# Nanobody design review: DUF35 domain-containing protein

The target is a DUF35 domain-containing protein from Erysipelotrichaceae.

Target sequence: MKRYTKNNHPVQKCHATVIGTSEQSYTPVPGYEPSRPLYEIQFETPDGPISFEVSRFAFPLLESGMKGELVWQGPDIISFEPWIQ

Starting nanobody, numbered sequentially along the chain: EVQLVESGGGLVQPGGSLRLSCAASGFIFRLYDMYWVRQAPGKGLEWVSEINHAGSTTKYPQSVRGRFTISRDNAKNTLYLQMNSLRPEDTAVYYCAKGPLPFLGEGPPIEDLVRGQGTLVTVSS

The two are predicted to dock like this:
Amino acid sequence: MKRYTKNNHPVQKCHATVIGTSEQSYTPVPGYEPSRPLYEIQFETPDGPISFEVSRFAFPLLESGMKGELVWQGPDIISFEPWIQ
Amino acid sequence: EVQLVESGGGLVQPGGSLRLSCAASGFIFRLYDMYWVRQAPGKGLEWVSEINHAGSTTKYPQSVRGRFTISRDNAKNTLYLQMNSLRPEDTAVYYCAKGPLPFLGEGPPIEDLVRGQGTLVTVSS
């Protein structure tokens, strides 16, 4: 095969709850500047927890306890729409 | 369910003003960037204005800059568009539109945003 499709994974969705947030910087080579921060959100789903990297703009908008519809494809979050409780 | 209900359109003479409102419900309004888009007769959707979730950053294409002002009231779940110095080419159906949370750093095309039914603005003598 000479061509890769980036969409080898189905689009999935479920109801999920935000259960954790983390911000990490990491230095891949000692003595060099750290990478820009990695922002992650962990969701509880019917099939267990799953985490995604999110943009620095989305990260501060999400808080533990928010519930909503999570949509993703493979390793990539597509959307999370919090419900009004 | 997400609901966006536009109002305030009407017939106005060139040089006139209108203020559009959009009542939002069914989602946590204060989390989302919001947009006005318009569709002139027989044309595609055109982006008209953007405001970030907090109301601190606004953006406009050159065709409306200096004439239109987007604003929002997060306590009332309402989006506004003040339109001044209206021209016949501003004639269109105006839609309030909801952006996604910015997980990927790029939003979807404007055609894919959730929008209301629109309010008609006609600028004519």
């Amino acid at each position: 095969m000479k061509r890769y499709t980036k969409n080898n994974h189905p689009v999935q969705k479920c109801h999920a709850t935000v259960i954790g947030t983390s911000e990490q910087s990491y230095t891949p080579v000692p003595g060099y500047e750290p990478s820009r921060p990695l922002y992650e959100i962990q969701f509880e789903t019917p099939d267990g927890p799953i985490s995604f990297e999110v943009s620095r703009f989305a990260f501060p908008l999400l808080e533990s306890g928010m519930k909503g519809e999570l949509v993703w494809q493979g390793p990539d979050i597509i959307s999370f729409e919090p419900w009004i409780q | 369910e997400v609901q966006l209900v536009e109002s305030g359109g009407g017939l106005v003479q060139p040089g006139g003003s209108l203020r559009l409102s959009c009542a939002a419900s069914g989602f946590i309004f204060r989390l989302y960037d919001m947009y006005w888009v318009r569709q002139a007769p027989g044309k595609g959707l055109e982006w008209v204005s953007e405001i970030n979730h907090a109301g601190s950053t606004t953006k406009y294409p050159q065709s409306v800059r200096g004439r239109f002002t987007i604003s929002r009231d997060n306590a009332k779940n309402t989006l506004y568009l003040q339109m001044n110095s209206l021209r016949p080419e501003d004639t269109a159906v105006y839609y309030c539109a909801k952006g996604p949370l910015p997980f990927l750093g790029e939003g979807p095309p404007i055609e894919d945003l959730v929008r209301g039914q629109g309010t008609l603005v006609t600028v004519s003598s």

Every structure and binding outcome here is predicted, and none is measured.

## 1. L104H

The first swap replaces Leu104 in the binder's CDR3, which has no assignable contacts because the starting design cannot be placed reliably. Given L104H, predicted binding rises. His104 hydrogen-bonds to the backbone of target Ile77, which a leucine side chain cannot do, and this probably anchors the loop. The swap is carried forward.

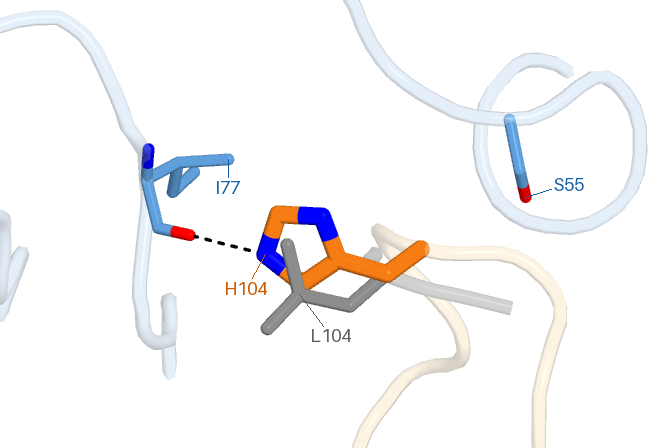
L104H beside target Ser55 and Ile77, with the old side chain gray, the new one orange and target residues blue. The close-ups each come from a single predicted structure, whose polar contacts are dashed; the discussion ignores those that don't recur across predictions.

## 2. Y32R and H53V

In CDR1, Tyr32 hydrogen-bonds to and rests against target Glu81; in CDR2, His53 leans on target Leu61. Together, Y32R and H53V yield a far looser predicted binder. No reliable pose remains, although arginine could in principle pair with glutamate. Either swap may be responsible.

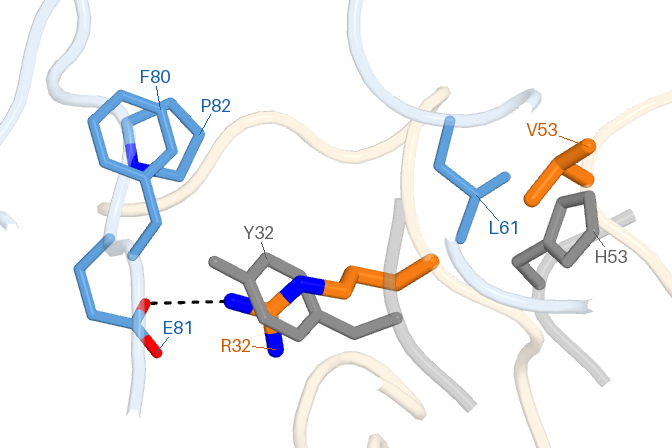
Y32R and H53V with target Leu61, Phe80, Glu81 and Pro82.

## 3. P102L and F103L

Binder Pro102 contacts target Phe57, Ala58 and Leu61, while binder Phe103 nestles among target Val54, Ala58, Leu62, Ile77, Ser79 and Phe80. Both hydrogen-bond through their backbones to target Ser55. The predicted effect of two leucines is to reduce binding relative to the best design so far. Placement becomes uncertain, perhaps because CDR3 loses rigidity and aromatic bulk together.

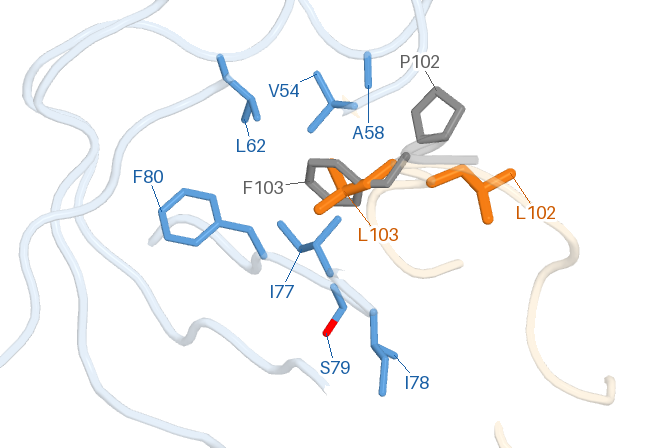
P102L and F103L with target Val54, Ala58, Leu62 and Ile77 to Phe80.

## 4. Y32N

This round changes only binder Tyr32, the partner of target Glu81. With Y32N, affinity is expected to decrease. Asn32 makes no lasting contact, so although it can donate a hydrogen bond, it is probably too short to reach the glutamate.

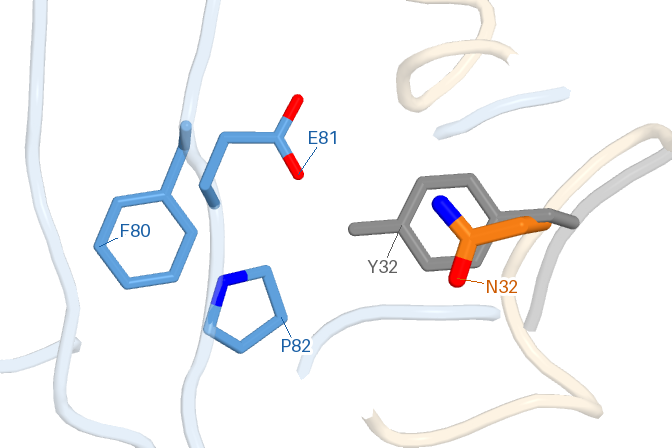
Y32N with target Phe80, Glu81 and Pro82.

## 5. H104N

Binder His104, bonded to the backbone of target Ile77, becomes asparagine. Given H104N, predicted binding stays about level. Asn104 only grazes target Ser55 and Ile77, which suggests that this particular hydrogen bond is dispensable if another polar side chain occupies the site. The best design so far keeps histidine.

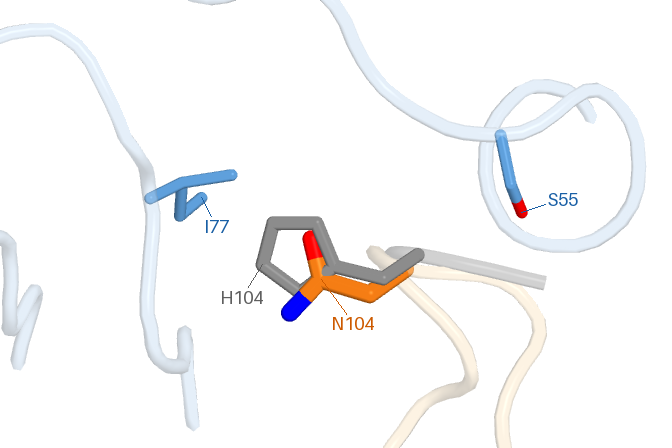
H104N with target Ser55 and Ile77.

## 6. F27Y and F103L

Phe27 in CDR1 brushes target Ile84, and binder Phe103 fills its largely hydrophobic patch. F27Y and F103L yield a binder predicted to be roughly equivalent to the best design so far. Tyr27 still brushes Ile84, while Leu103 keeps the backbone bond to target Ser55 and contacts target Ile77 and Ser79. A smaller hydrophobic residue seems adequate, at least alongside Tyr27. Neither swap is kept.

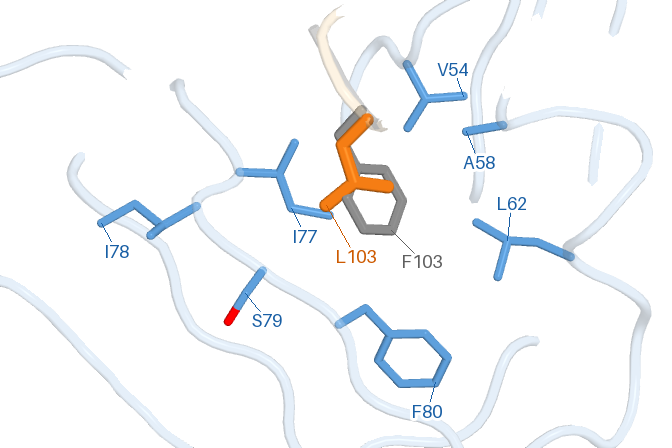
F103L with target Val54, Ala58, Leu62 and Ile77 to Phe80.

## 7. H104G

Glycine removes the binder side chain that bonds to target Ile77. What H104G does to modelled binding is reduce it. Gly104 has no stable contact, binder Phe103 loses its backbone bond to target Ser55, and binder Ile28 loses its packing against target Ile84. Since asparagine is tolerated, added loop flexibility is the likelier cause.

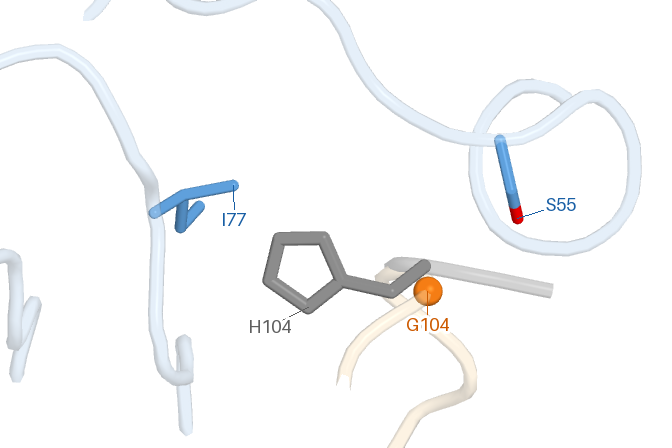
H104G with target Ser55 and Ile77.

## 8. F103D

Aspartate replaces the binder ring that sits among target residues including Val54, Leu62 and Phe80. In the event of F103D, affinity is predicted to decrease sharply. The binder has no dependable pose, probably because burying a charge in this nonpolar patch is costly, a penalty leucine avoids.

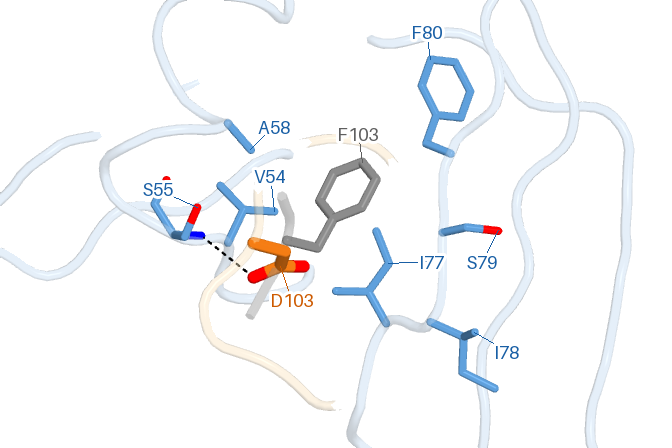
F103D with target Val54, Ser55, Ala58 and Ile77 to Phe80.

## 9. G26Y and L31F

In CDR1, Gly26 skims target Ile84, and Leu31 lightly touches target Leu61, Met66 and Pro82. Given G26Y and L31F, predicted binding drops steeply. The complex is too uncertain to assign contacts. The rings may crowd the interface, or the loop may need glycine, but the two swaps cannot be separated.

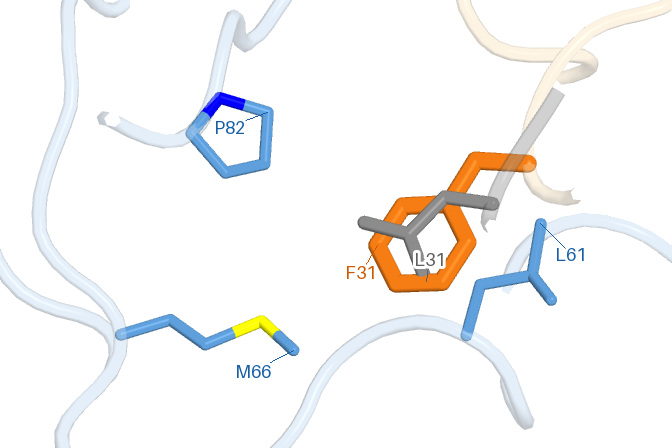
L31F with target Leu61, Met66 and Pro82.

## 10. L31R and H53Y

Binder Leu31 and His53 both meet target Leu61, the former only lightly. Applied together, L31R and H53Y yield a much looser binder in the prediction. No convincing pose emerges. A charge beside nonpolar target residues, a larger ring at binder position 53, or both could account for it.

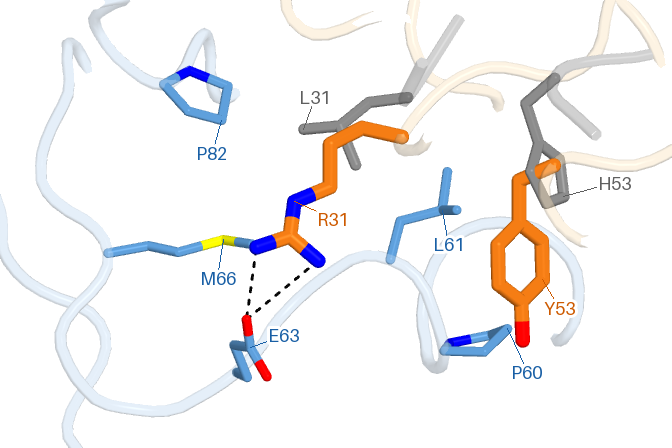
L31R and H53Y with target Pro60, Leu61, Glu63, Met66 and Pro82.

## 11. L101W and F103R

In CDR3, Leu101 grazes target Leu61, Leu62, Phe80 and Pro82, next to the patch that binder Phe103 occupies. The computed effect of L101W with F103R is to reduce binding greatly. The binder cannot be placed with confidence. Arginine plausibly pays a charge penalty as aspartate does, though tryptophan's bulk may contribute.

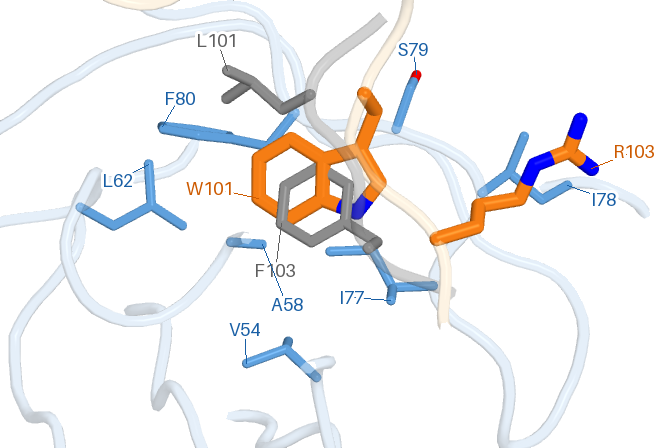
L101W and F103R laid onto the earlier design's pose, with target Val54, Ala58, Leu62 and Ile77 to Phe80.

## 12. P102M

Methionine replaces binder Pro102, which lies against target Phe57, Ala58 and Leu61. With P102M, affinity is expected to fall a long way. The pose becomes unreliable even though methionine is hydrophobic, suggesting that proline's ring shapes the backbone for its bond to target Ser55.

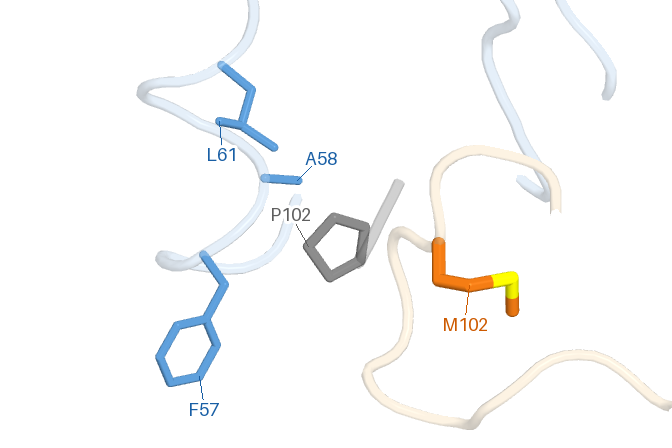
P102M with target Phe57, Ala58 and Leu61.

## 13. L101I

Binder Leu101, in glancing contact with target Leu61, Leu62, Phe80 and Pro82, becomes its isomer. Given L101I, predicted binding rises. Ile101 settles against target Ala58, Leu61 and Pro82, so branching closer to the backbone apparently fits this surface better. The swap joins L104H in the best design so far.

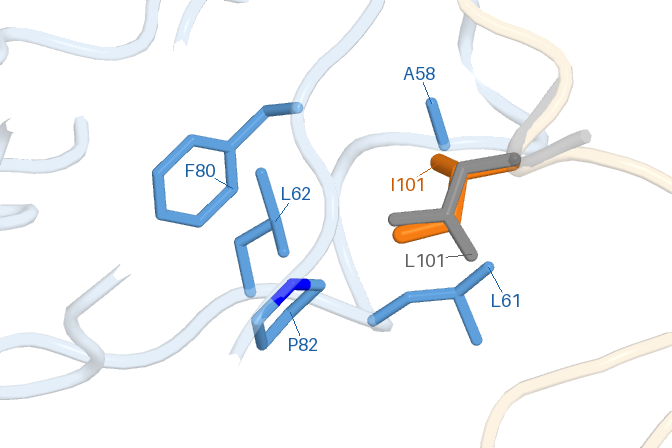
L101I with target Ala58, Leu61, Leu62, Phe80 and Pro82.

## 14. Y32R and P102T

Binder Tyr32 holds target Glu81, while binder Pro102 bonds to target Ser55 and now rests on target Phe57 and Ala58. Y32R and P102T yield a far weaker predicted binder. No trustworthy pose survives. Both positions are sensitive to single swaps, so both may contribute.

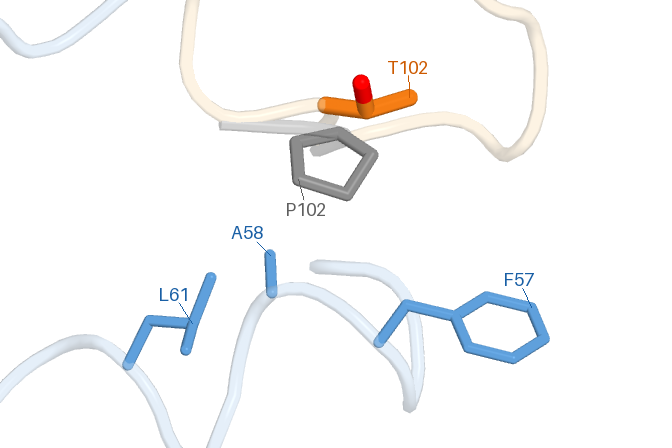
P102T with target Phe57, Ala58 and Leu61.

## 15. Y32F

This swap keeps the ring of binder Tyr32, which lies against target Glu81, but removes its hydroxyl. What Y32F does to predicted binding is reduce it severely. Phe32 only skims target Glu81 and Pro82. Packing is also lost between binder Ile28 and target Ile84, and between binder Pro102 and target Ala58. Taken with Y32N, this suggests the site needs both tyrosine's reach and its hydrogen bond.

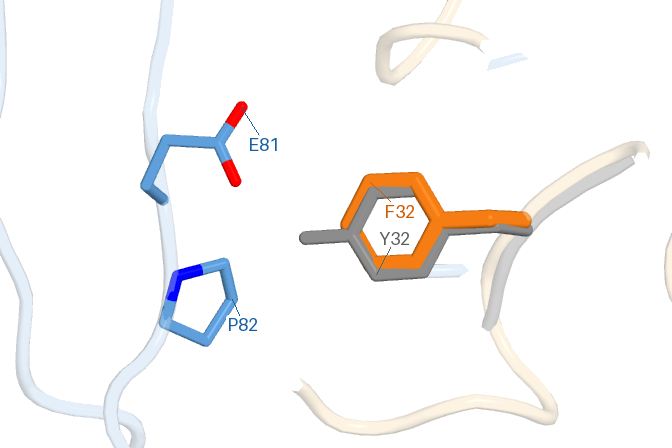
Y32F with target Glu81 and Pro82.

## 16. P102F

An aromatic side chain replaces binder Pro102 beside target Phe57 and Ala58. In the event of P102F, modelled affinity decreases sharply. There is no reliable pose, and as with methionine, extra hydrophobic surface seems unable to replace proline's compact, constrained shape.

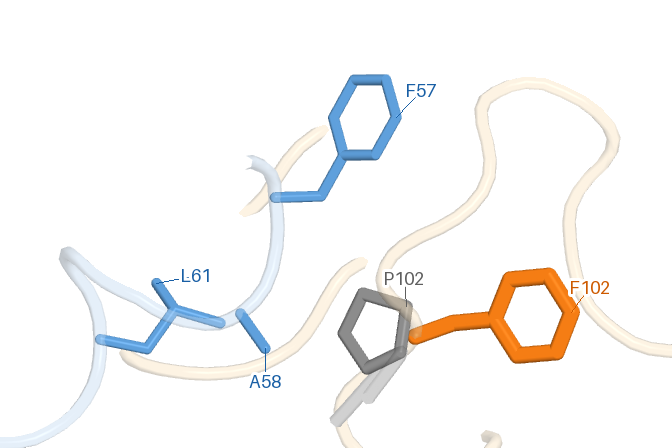
P102F laid onto the earlier design's pose, with target Phe57, Ala58 and Leu61.

## 17. A54D and P109T

Neither binder Ala54, in CDR2, nor binder Pro109, in CDR3, touches the target consistently. Given A54D and P109T, predicted binding rises greatly. The new residues make no lasting contact either. Elsewhere, binder Leu31 gains packing against target Leu61, and binder Pro102 loses it against target Ala58. These contacts do not explain so large a gain; altered loop conformation is possible, and neither swap can be credited alone. Both are carried forward.

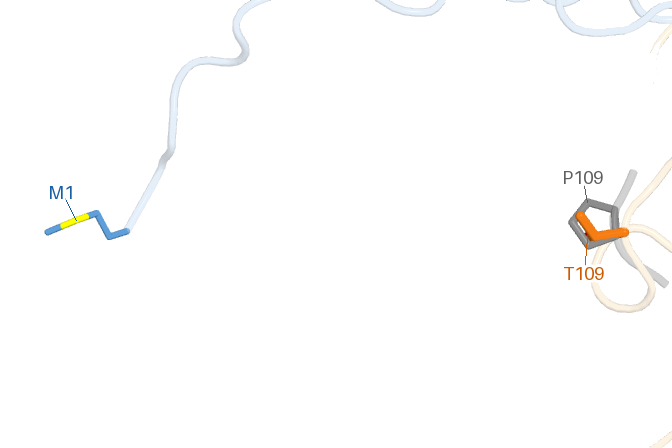
P109T with target Met1.

## 18. L31D

Binder Leu31 now sits against target Leu61 and Met66. L31D yields a binder predicted to be far looser. Its placement is uncertain, probably because a short, charged side chain suits these hydrophobic partners poorly.

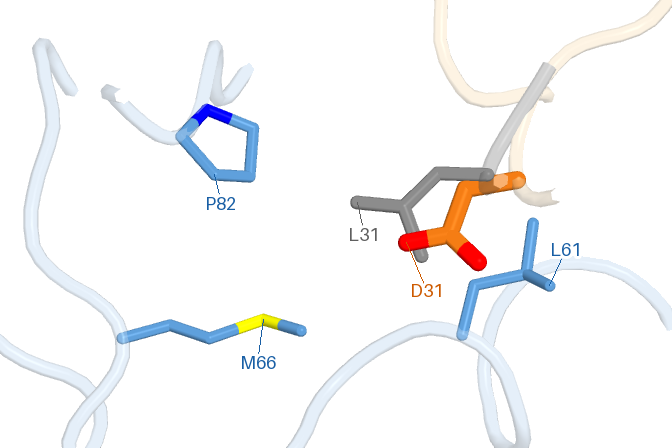
L31D with target Leu61, Met66 and Pro82.

## What this target wants from a binder

The best design overall comes from round 17 and carries A54D, L101I, L104H and P109T. It has a confidently modelled interface and is predicted to bind far better than the start.

Final sequence: EVQLVESGGGLVQPGGSLRLSCAASGFIFRLYDMYWVRQAPGKGLEWVSEINHDGSTTKYPQSVRGRFTISRDNAKNTLYLQMNSLRPEDTAVYYCAKGPIPFHGEGPTIEDLVRGQGTLVTVSS

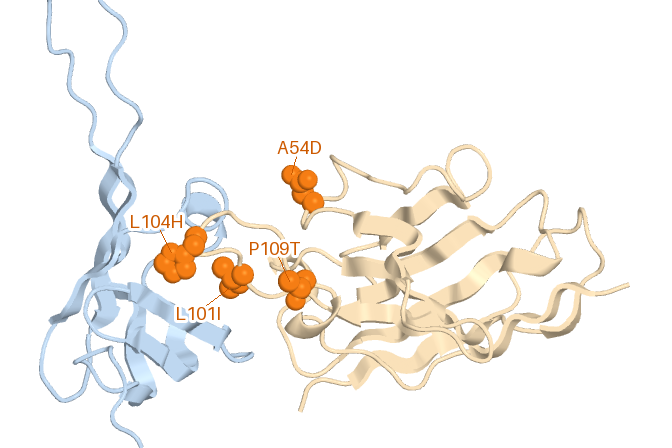
The final complex, with the target pale blue, the binder pale orange and side chains that differ from the start as orange spheres.

The predictions favor a CDR3 that combines hydrophobic packing with backbone hydrogen bonds to target Ser55. On the binder, that means isoleucine at 101 against target Ala58, proline at 102 against target Phe57, and phenylalanine, or possibly leucine, at 103 against the target strand around Ile77. Binder position 104 suits histidine or asparagine.

Outside this stretch, they favor binder Tyr32 bonded to target Glu81, and binder Leu31 against target Leu61 and Met66. Binder Asp54 and Thr109 are best kept as a pair, despite lacking steady contacts. The model also shows a salt bridge from binder Lys98 to target Glu81, binder Ile28 against target Pro82, Trp83 and Ile84, and binder His53 against target Leu61, though no round tests these binder positions individually.

The predictions disfavor charge at binder positions 31 and 103, glycine at 104, replacing Pro102, and taking away either the length or the hydroxyl of Tyr32.